# Substitutions in a nanobody against a PfkB domain protein

The target is a carbohydrate kinase PfkB domain-containing protein.

Target sequence: MNFEQHMYGRPKVVCIGSAIVDIEVLSTEETKESKKGEISYFPAEIKQRAGGVARNHAEALARLGIDVDLISAFGIDLNGDPDIGATFLFKKWEGLENLDFSHSLFTKECSTATSVSIESKKGLQQGFINVEVLLNKIDY

Starting nanobody, numbered sequentially along the chain: QVQLVESGGGLVQPGRSLRLSCAASGYIINVFRTAWYRQAPGKQRELVASINILGETNYADSVKGRFTISRDNGKNTVYLQMNSLKPEDTAVYYCNVKEGNYWGQGTQVTVSS

A model of the two together, with the target as the first chain:
């Protein structure tokens, strides 16, 4: 039996939810509170990773050859271009034709979702997260 | 591989219209700033029109009111509708995507009696 891709269409998966820039700070020393009016600097590895449950699933499926729509939310700068967080995430998908994120929300009102985790040799100390773009902007 | 392919150029008489298309593969261009440039013989390449992700457009003064940039989000394609064509519009028209600085090979537009 002959299969013609255009005659039958390919299955399409829709992933709805989070796309986040994860910033990991791994300090090689224990941090201390600074004196009032002073900044203390500690050596650390600082890594930026693409994250978010929906984004992770969408990318994984797309790299397996499945046609995927990602419906998430991304920040836009004042010029109408993707913000720095969105630019970082989109760069990961360069050349990935079967991942379509163009139906996501693009907004100047909030920045692309970002998390910051701070860890020392004793383990995770603190996490900071801004997901405003996801909570108030995606219409399910 | 990101590729941009322009089409729709040709020879037309003054006052007529043409519609250029820029079809992309390997990249979703409708989420990035996309532009049409043109280059006439012996001149520098110049911006004609651009459109950003929000659909906001900009035009060169020489084409304002005559040319319209648009896109079809479902076809990964950007268009340039060129109305009221003049001999000075004669040029090779190029499609550009700002992110990654990708260019097509161009399509010739010739406006002549």
């Amino acid at each position: 039996m002959n299969f013609e891709q255009h005659m039958y269409g390919r299955p399409k998966v829709v992933c709805i939810g989070s796309a986040i820039v994860d910033i990991e700070v791994l300090s090689t020393e224990e941090t201390k509170e600074s004196k009032k009016g002073e900044i203390s600097y500690f050596p650390a590895e600082i890594k930026q990773r693409a994250g978010g449950v929906a984004r992770n699933h969408a990318e994984a499926l797309a790299r397996l050859g499945i046609d995927v729509d990602l419906i998430s939310a991304f920040g836009i700068d004042l010029n109408g271009d993707p913000d720095i967080g969105a630019t970082f995430l989109f760069k990961k998908w360069e050349g990935l034709e079967n991942l379509d994120f163009s139906h996501s929300l693009f907004t100047k009102e909030c920045s692309t979702a970002t998390s910051v985790s701070i860890e020392s040799k004793k383990g995770l100390q603190q996490g900071f997260i801004n997901v405003e773009v996801l909570l108030n902007k995606i219409d399910y | 591989q990101v590729q941009l392919v322009e089409s729709g150029g040709g020879l037309v008489q003054p006052g007529r219209s043409l519609r250029l298309s820029c079809a992309a593969s390997g990249y979703i261009i409708n989420v990035f700033r996309t532009a049409w440039y043109r280059q006439a013989p012996g001149k520098q390449r110049e911006l004609v029109a651009s459109i950003n992700i929000l659909g906001e457009t900009n035009y060169a003064d020489s084409v304002k009111g005559r040319f319209t940039i648009s896109r079809d989000n479902g076809k990964n394609t950007v268009y340039l509708q060129m109305n009221s064509l003049k001999p000075e519009d004669t040029a090779v028209y190029y499609c550009n995507v700002k992110e990654g600085n990708y260019w097509g090979q161009g399509t010739q537009v010739t406006v002549s009696s």

All structures and binding changes here are computed predictions for each variant, not measurements.

## Step 1: Gly26Val, Asn30Ala, Tyr102Asp

The starting design, our baseline, receives valine in place of Gly26, alanine in place of Asn30 and aspartate in place of Tyr102. Gly26 makes backbone hydrogen bonds to target Gly95 and Glu97, Asn30 grazes target Ser102, and Tyr102 hydrogen-bonds to target Glu94.

The predicted effect on binding is unfavorable, so the baseline stays. The variant cannot be placed reliably, leaving the cause open.

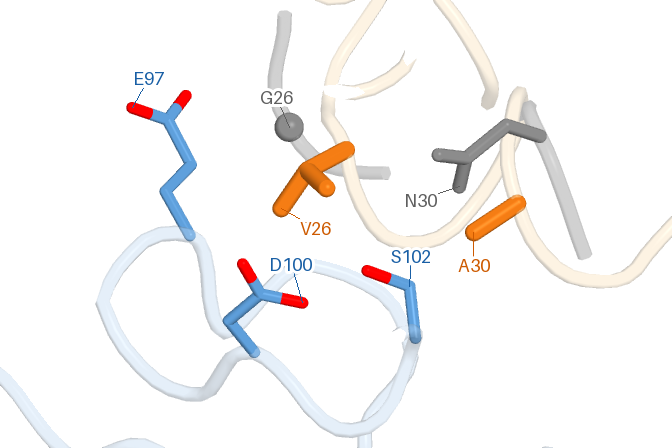
Gly26Val and Asn30Ala laid onto the earlier pose near target Glu97, Asp100 and Ser102, with old side chains gray, new ones orange and target residues blue. Only one of the repeated predictions is pictured each time, with dashes for its possible hydrogen bonds; the text counts only contacts that most of the models share.

## Step 2: Phe32Leu

Next comes leucine in place of Phe32, a CDR1 residue resting against target Pro82 and Phe90.

When you make this substitution, predicted affinity roughly holds, and the baseline keeps phenylalanine. Leucine only brushes both partners, suggesting that this hydrophobic patch tolerates looser packing.

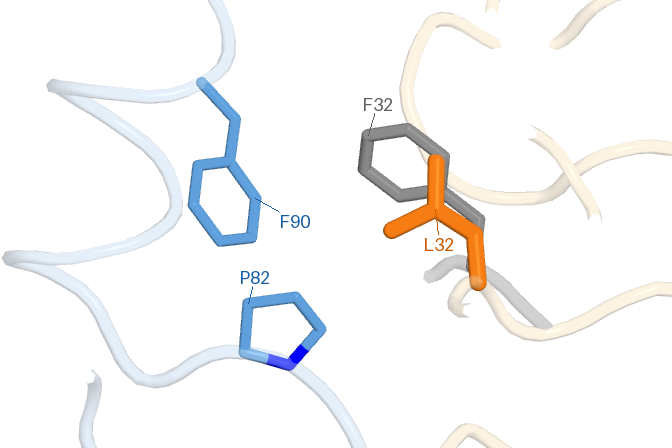
Phe32Leu beside target Pro82 and Phe90.

## Step 3: Tyr27Val, Asn30Arg, Glu56Gln

This step puts valine in place of Tyr27, arginine in place of Asn30 and glutamine in place of Glu56. Tyr27 lies against target Glu94, Asn30 grazes target Ser102, and Glu56 forms a salt bridge with target Lys108.

The combination probably impairs binding, by prediction, and is dropped. No dependable pose emerges. Neutralizing Glu56 may contribute, but its effect is not isolated.

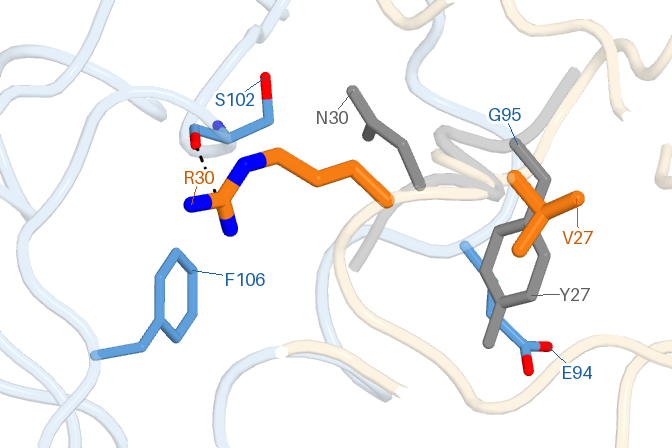
Asn30Arg and Tyr27Val near target Glu94, Gly95, Ser102 and Phe106.

## Step 4: Ile53Phe, Lys98Thr, Tyr102Met

Consider phenylalanine in place of Ile53, threonine in place of Lys98 and methionine in place of Tyr102. In CDR2, Ile53 contacts target Ile76 and Phe106 and shares a backbone hydrogen bond with target Gly80. In CDR3, Lys98 salt-bridges to target Asp81 and Tyr102 hydrogen-bonds to target Glu94.

The computed call is strongly unfavorable, and the baseline stands. Without a credible pose, either added bulk or lost polar contacts could explain it.

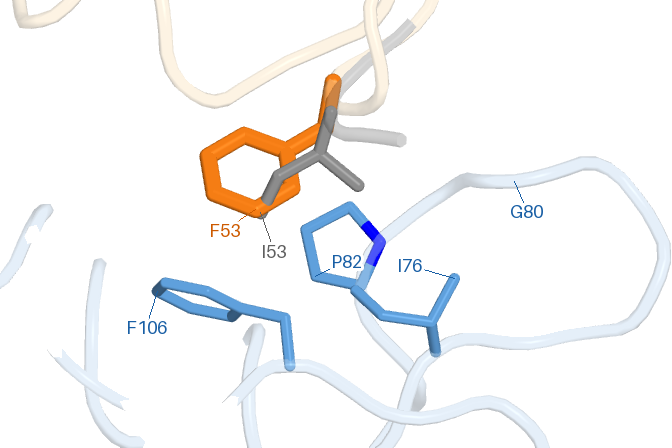
Ile53Phe among target Ile76, Gly80, Pro82 and Phe106.

## Step 5: Ile53Phe

Now phenylalanine in place of Ile53 comes alone, where isoleucine meets target Ile76, Gly80 and Phe106.

When you put it in, predicted affinity falls sharply, so isoleucine stays. Again there is no reliable pose. This substitution suffices for a loss like that in step 4, perhaps because the ring is too large for the site.

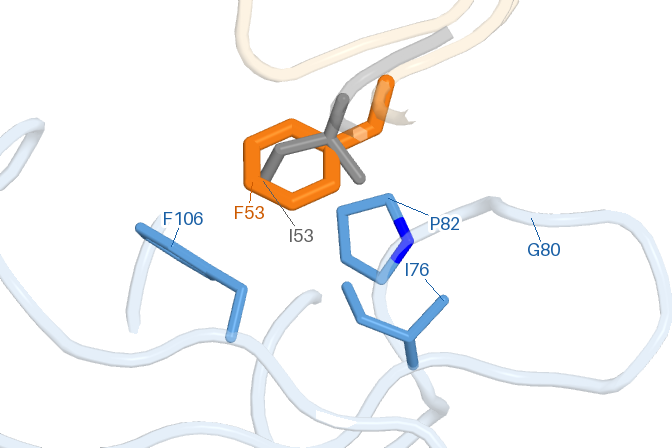
Ile53Phe alone, with target Ile76, Gly80, Pro82 and Phe106.

## Step 6: Ile28Gln, Asn30Ser, Phe32Tyr

CDR1 receives glutamine in place of Ile28, serine in place of Asn30 and tyrosine in place of Phe32. On the target, Ile28 contacts Asp100, Asn30 grazes Ser102, and Phe32 rests against Pro82 and Phe90.

Together they probably improve binding, by prediction, and become the baseline. Gln28 hydrogen-bonds to the backbone of target Leu99 and Ser102 and lies against target Asp100 and Phe101. Ser30 remains peripheral, Tyr32 contacts target Phe90, and binder Tyr102 gains a hydrogen bond to target Lys91. An amide plausibly suits exposed loop backbone, though no single substitution can take the credit.

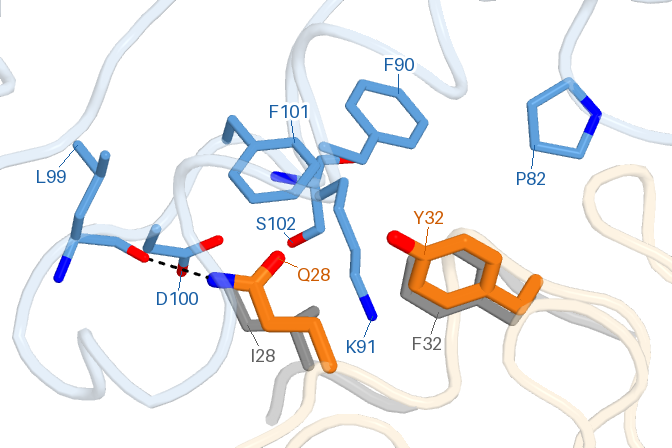
Ile28Gln and Phe32Tyr with target Pro82, Phe90, Lys91 and Leu99 through Ser102.

## Step 7: Ile53Val

Here we have valine in place of Ile53, which currently touches target Phe106 and bonds to the backbone of target Gly80.

The predicted effect is favorable, and valine joins the baseline. It keeps both contacts and adds target Ile76 and Pro82. Binder Tyr32 gains a hydrogen bond to target Glu94, while the bonds to target Ser102 and Lys91 disappear. One less carbon may let CDR2 settle more snugly.

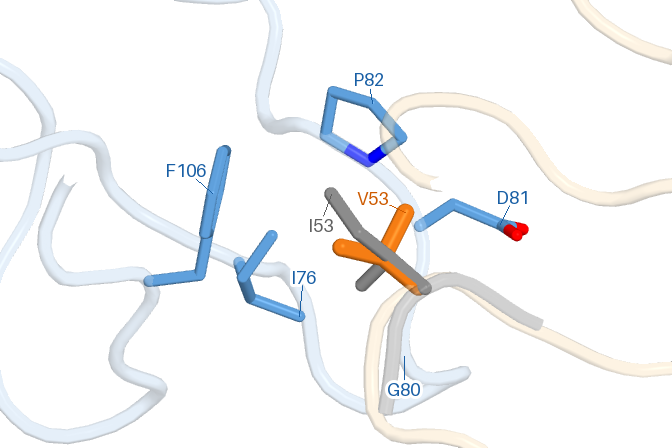
Ile53Val among target Ile76, Gly80, Pro82 and Phe106.

## Step 8: Leu54Pro, Glu99Asn

The binder takes proline in place of Leu54 and asparagine in place of Glu99. Leu54 contacts target Ile76, Phe106 and Lys108, while Glu99 only skims target Pro82, Thr87 and Lys91.

When you put these in, predicted affinity rises, and both carry forward. Pro54 sits against target Ile76 and Gly80, and Asn99 makes no lasting contact. Proline may stiffen CDR2, although removing the charge of Glu99 could also matter.

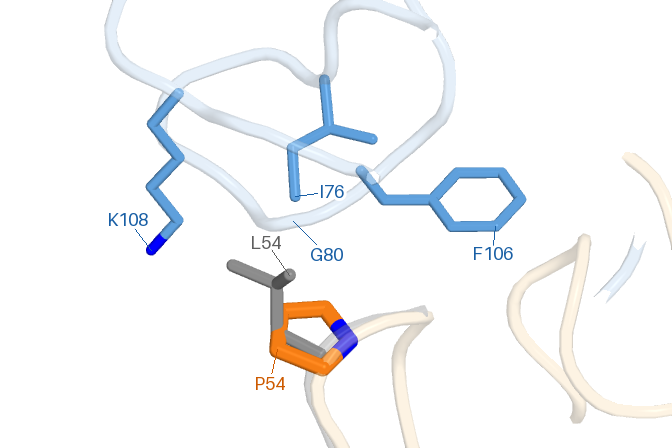
Leu54Pro near target Ile76, Gly80, Phe106 and Lys108.

## Step 9: Tyr32Lys, Arg33Gln, Asn52Gln

This step puts lysine in place of Tyr32 and glutamine in place of both Arg33 and Asn52. Tyr32 contacts target Pro82, Phe90 and Glu94. Arg33 and Asn52 hydrogen-bond to the backbone of target Asn79, and Arg33 salt-bridges to target Asp81.

The set is expected to impair binding severely and is discarded. No trustworthy pose results. Losing a salt bridge while putting charge on a hydrophobic patch is a plausible cause.

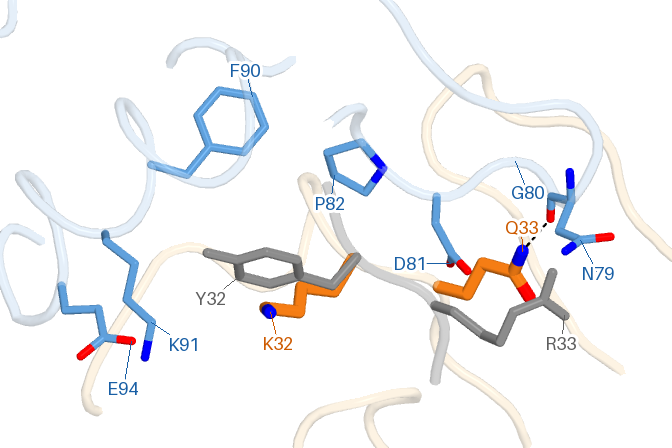
Tyr32Lys and Arg33Gln near target Asn79, Asp81, Pro82, Phe90 and Glu94.

## Step 10: Tyr32Phe, Arg33Ile

Take phenylalanine in place of Tyr32 and isoleucine in place of Arg33. Tyr32 hydrogen-bonds to target Glu94, and Arg33 holds target Asn79 and Asp81.

The computed call is strongly unfavorable, leaving the baseline unchanged. Phe32 still meets target Pro82 and Phe90, and Ile33 lies along target Asn79 through Asp81, with a backbone hydrogen bond to the latter. These contacts apparently cannot replace the salt bridge and the two original hydrogen bonds.

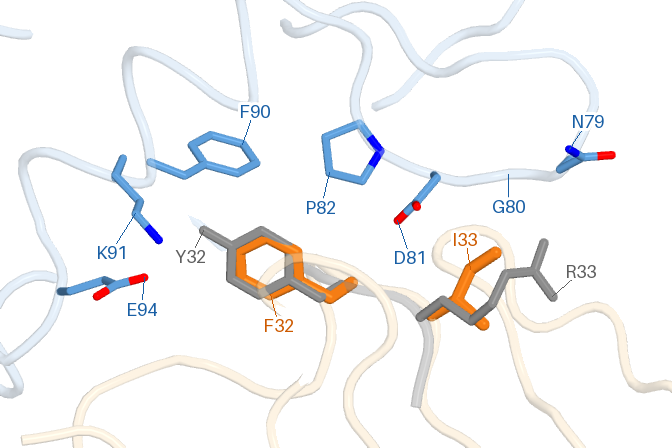
Tyr32Phe and Arg33Ile near target Asn79, Asp81, Pro82, Phe90 and Glu94.

## Step 11: Gly26Met, Arg33Val

Next are methionine in place of Gly26, whose backbone bonds to target Gly95 and Glu97, and valine in place of Arg33, the partner of target Asn79 and Asp81.

When you put both in, predicted affinity falls steeply, and neither is kept. Met26 preserves the backbone bonds. Val33 touches target Asp81 but cannot pair with its charge, a likely cost, and binder Tyr32 loses its bond to target Glu94.

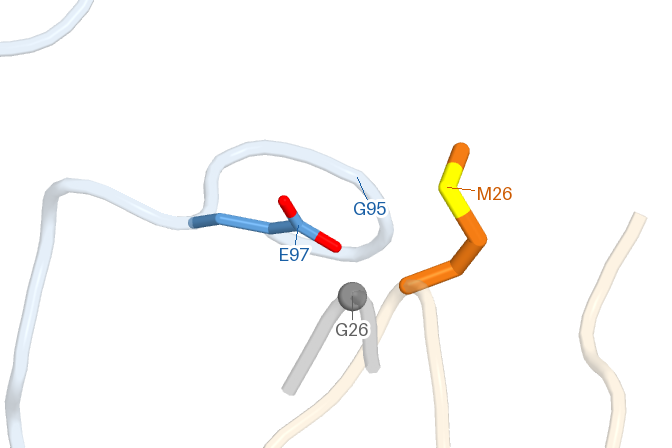
Gly26Met beside target Gly95 and Glu97.

## Step 12: Arg33Tyr, Tyr102Phe

The binder receives tyrosine in place of Arg33 and phenylalanine in place of Tyr102. Arg33 engages target Asn79 and Asp81, and Tyr102 hydrogen-bonds to target Glu94.

The pair is expected to weaken binding greatly and is set aside. Its placement is uncertain, but the missing charge and hydroxyl could both matter on this acidic surface.

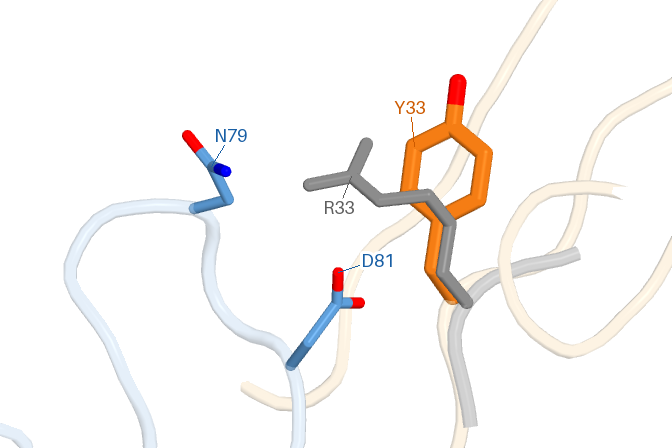
Arg33Tyr beside target Asn79 and Asp81.

## Step 13: Arg33Ile, Glu56Gln, Tyr102Asp

Consider isoleucine in place of Arg33, glutamine in place of Glu56 and aspartate in place of Tyr102. The original residues pair with target Asp81, Lys108 and Glu94, respectively.

The predicted effect is strongly unfavorable, and the baseline stays. Ile33 rests along target Asn79 through Asp81, Gln56 hardly reaches target Lys108, and binder Asp102 finds no stable partner. Losing two salt bridges probably contributes.

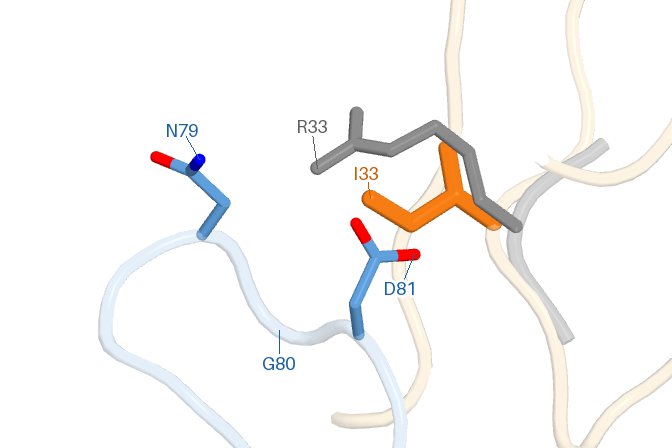
Arg33Ile against target Asn79, Gly80 and Asp81.

## Step 14: Ser30Leu, Val53Leu

Now leucine goes in place of both Ser30 and Val53. Ser30 grazes target Ser102, while Val53 meets target Gly80, Pro82 and Phe106.

When you make these substitutions, predicted affinity drops sharply, so neither carries forward. No convincing pose appears. Isoleucine, the same size as leucine, is accommodated at position 53, so branching may matter, but Leu30 could also be responsible.

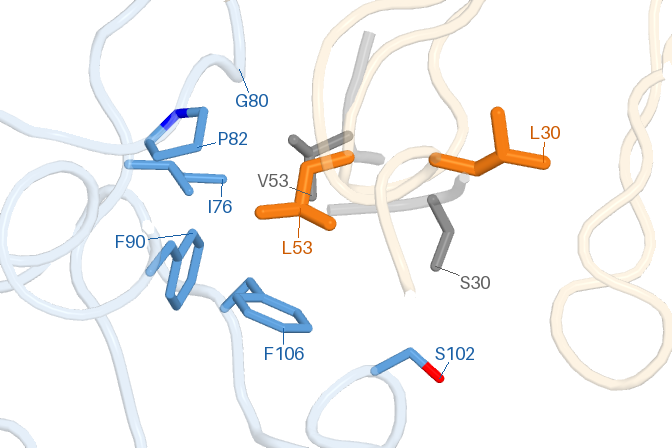
Val53Leu and Ser30Leu near target Ile76, Pro82, Ser102 and Phe106.

## Step 15: Gln28Ile, Thr34Pro, Lys98Glu

This step puts isoleucine in place of Gln28, proline in place of Thr34 and glutamate in place of Lys98. Gln28 bonds to the backbone of target Leu99, and Thr34 has no persistent contact. Lys98 now salt-bridges to target Glu94, close to target Lys91.

The set probably impairs binding, by prediction, and is dropped. Ile28 contacts target Asp100 and Phe101 without the hydrogen bond, and Glu98 brings negative charge near target Glu94, which loses its bond to binder Tyr32. Repulsion and lost bonds are likely contributors.

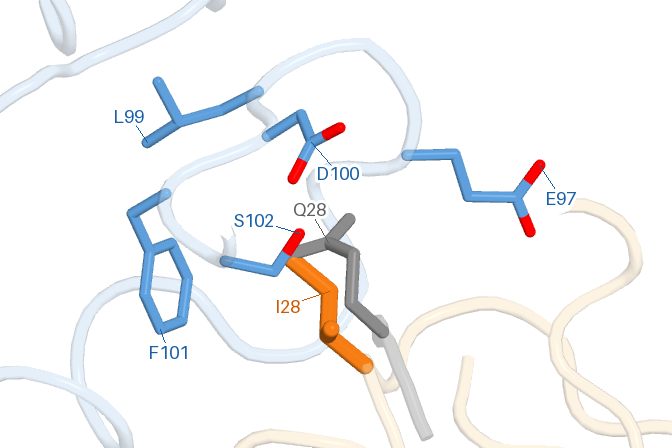
Gln28Ile beside target Glu97 and Leu99 through Ser102.

## Step 16: Gly26Leu, Tyr32Met

CDR1 takes leucine in place of Gly26 and methionine in place of Tyr32. Gly26 bonds to target Gly95 and Glu97, and Tyr32 contacts target Pro82, Phe90 and Glu94.

The computed call is unfavorable, and the baseline remains. Leu26 touches both of glycine's partners but bonds only to target Gly95. Met32 keeps the hydrophobic contacts without bonding to target Glu94. Either missing hydrogen bond could explain the decline.

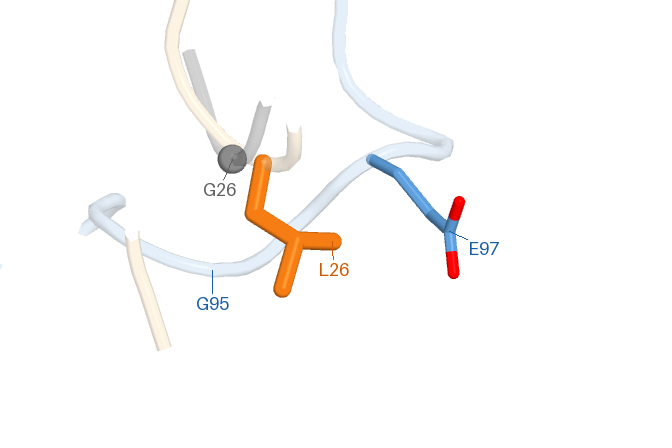
Gly26Leu beside target Gly95 and Glu97.

## Step 17: Ser30Asp, Tyr32Ile, Pro54Glu

Take aspartate in place of Ser30, isoleucine in place of Tyr32 and glutamate in place of Pro54. On the target, Ser30 grazes Ser102, Tyr32 meets Pro82, Phe90 and Glu94, and Pro54 touches Ile76 and Gly80.

When you put these in, predicted affinity falls far below the baseline, and they are discarded. With no reliable pose, added negative charge, a looser CDR2 and the lost tyrosine all remain possible causes.

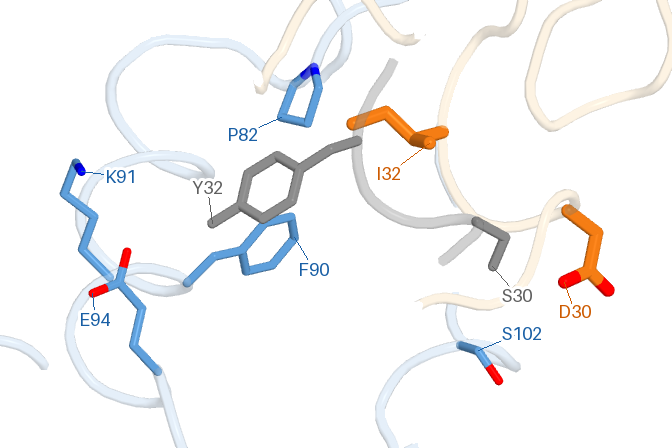
Tyr32Ile and Ser30Asp near target Pro82, Phe90, Glu94 and Ser102.

## The final design and what the target wants

The best design is the baseline from step 8, carrying Gln28, Ser30, Tyr32, Val53, Pro54 and Asn99. It is predicted to bind far better than the start, with a confidently modelled interface.

Final sequence: QVQLVESGGGLVQPGRSLRLSCAASGYQISVYRTAWYRQAPGKQRELVASINVPGETNYADSVKGRFTISRDNGKNTVYLQMNSLKPEDTAVYYCNVKNGNYWGQGTQVTVSS

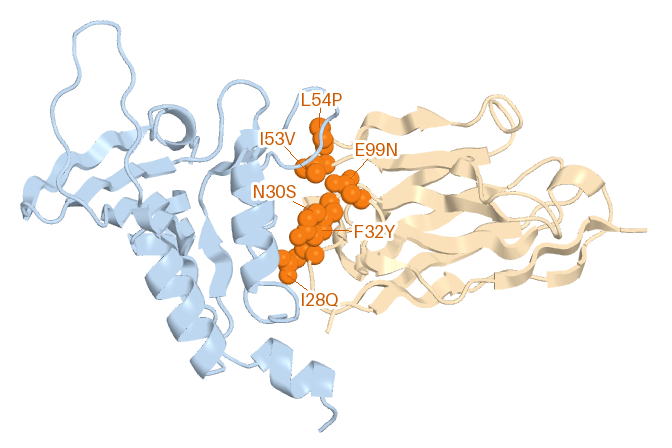
The whole final complex, with the target pale blue, the binder pale orange and side chains that differ from the start as orange spheres.

The predictions favor compact hydrophobic side chains in CDR2, facing target Ile76, Pro82 and Phe106. Binder position 53 gives the cleanest evidence: valine beats isoleucine, and phenylalanine does far worse. Pro54 fits alongside, though it is never tested alone.

They also favor complementary charges: binder Arg33 against target Asp81, Glu56 against target Lys108, and Lys98 against target Glu94. Every variant lacking Arg33 fares far worse, although each carries other substitutions too.

Hydrogen bonds complete the modelled interface. Binder Gly26, Gln28 and Asn52 engage the backbone of target loops, while Tyr32 and Tyr102 both reach target Glu94. Nearby, binder Val31 and Tyr32 cover target Phe90.

The predictions argue against a bulky ring at binder position 53, an uncharged residue at 33, and combinations that strip target Glu94 of its partners or place an acid beside it.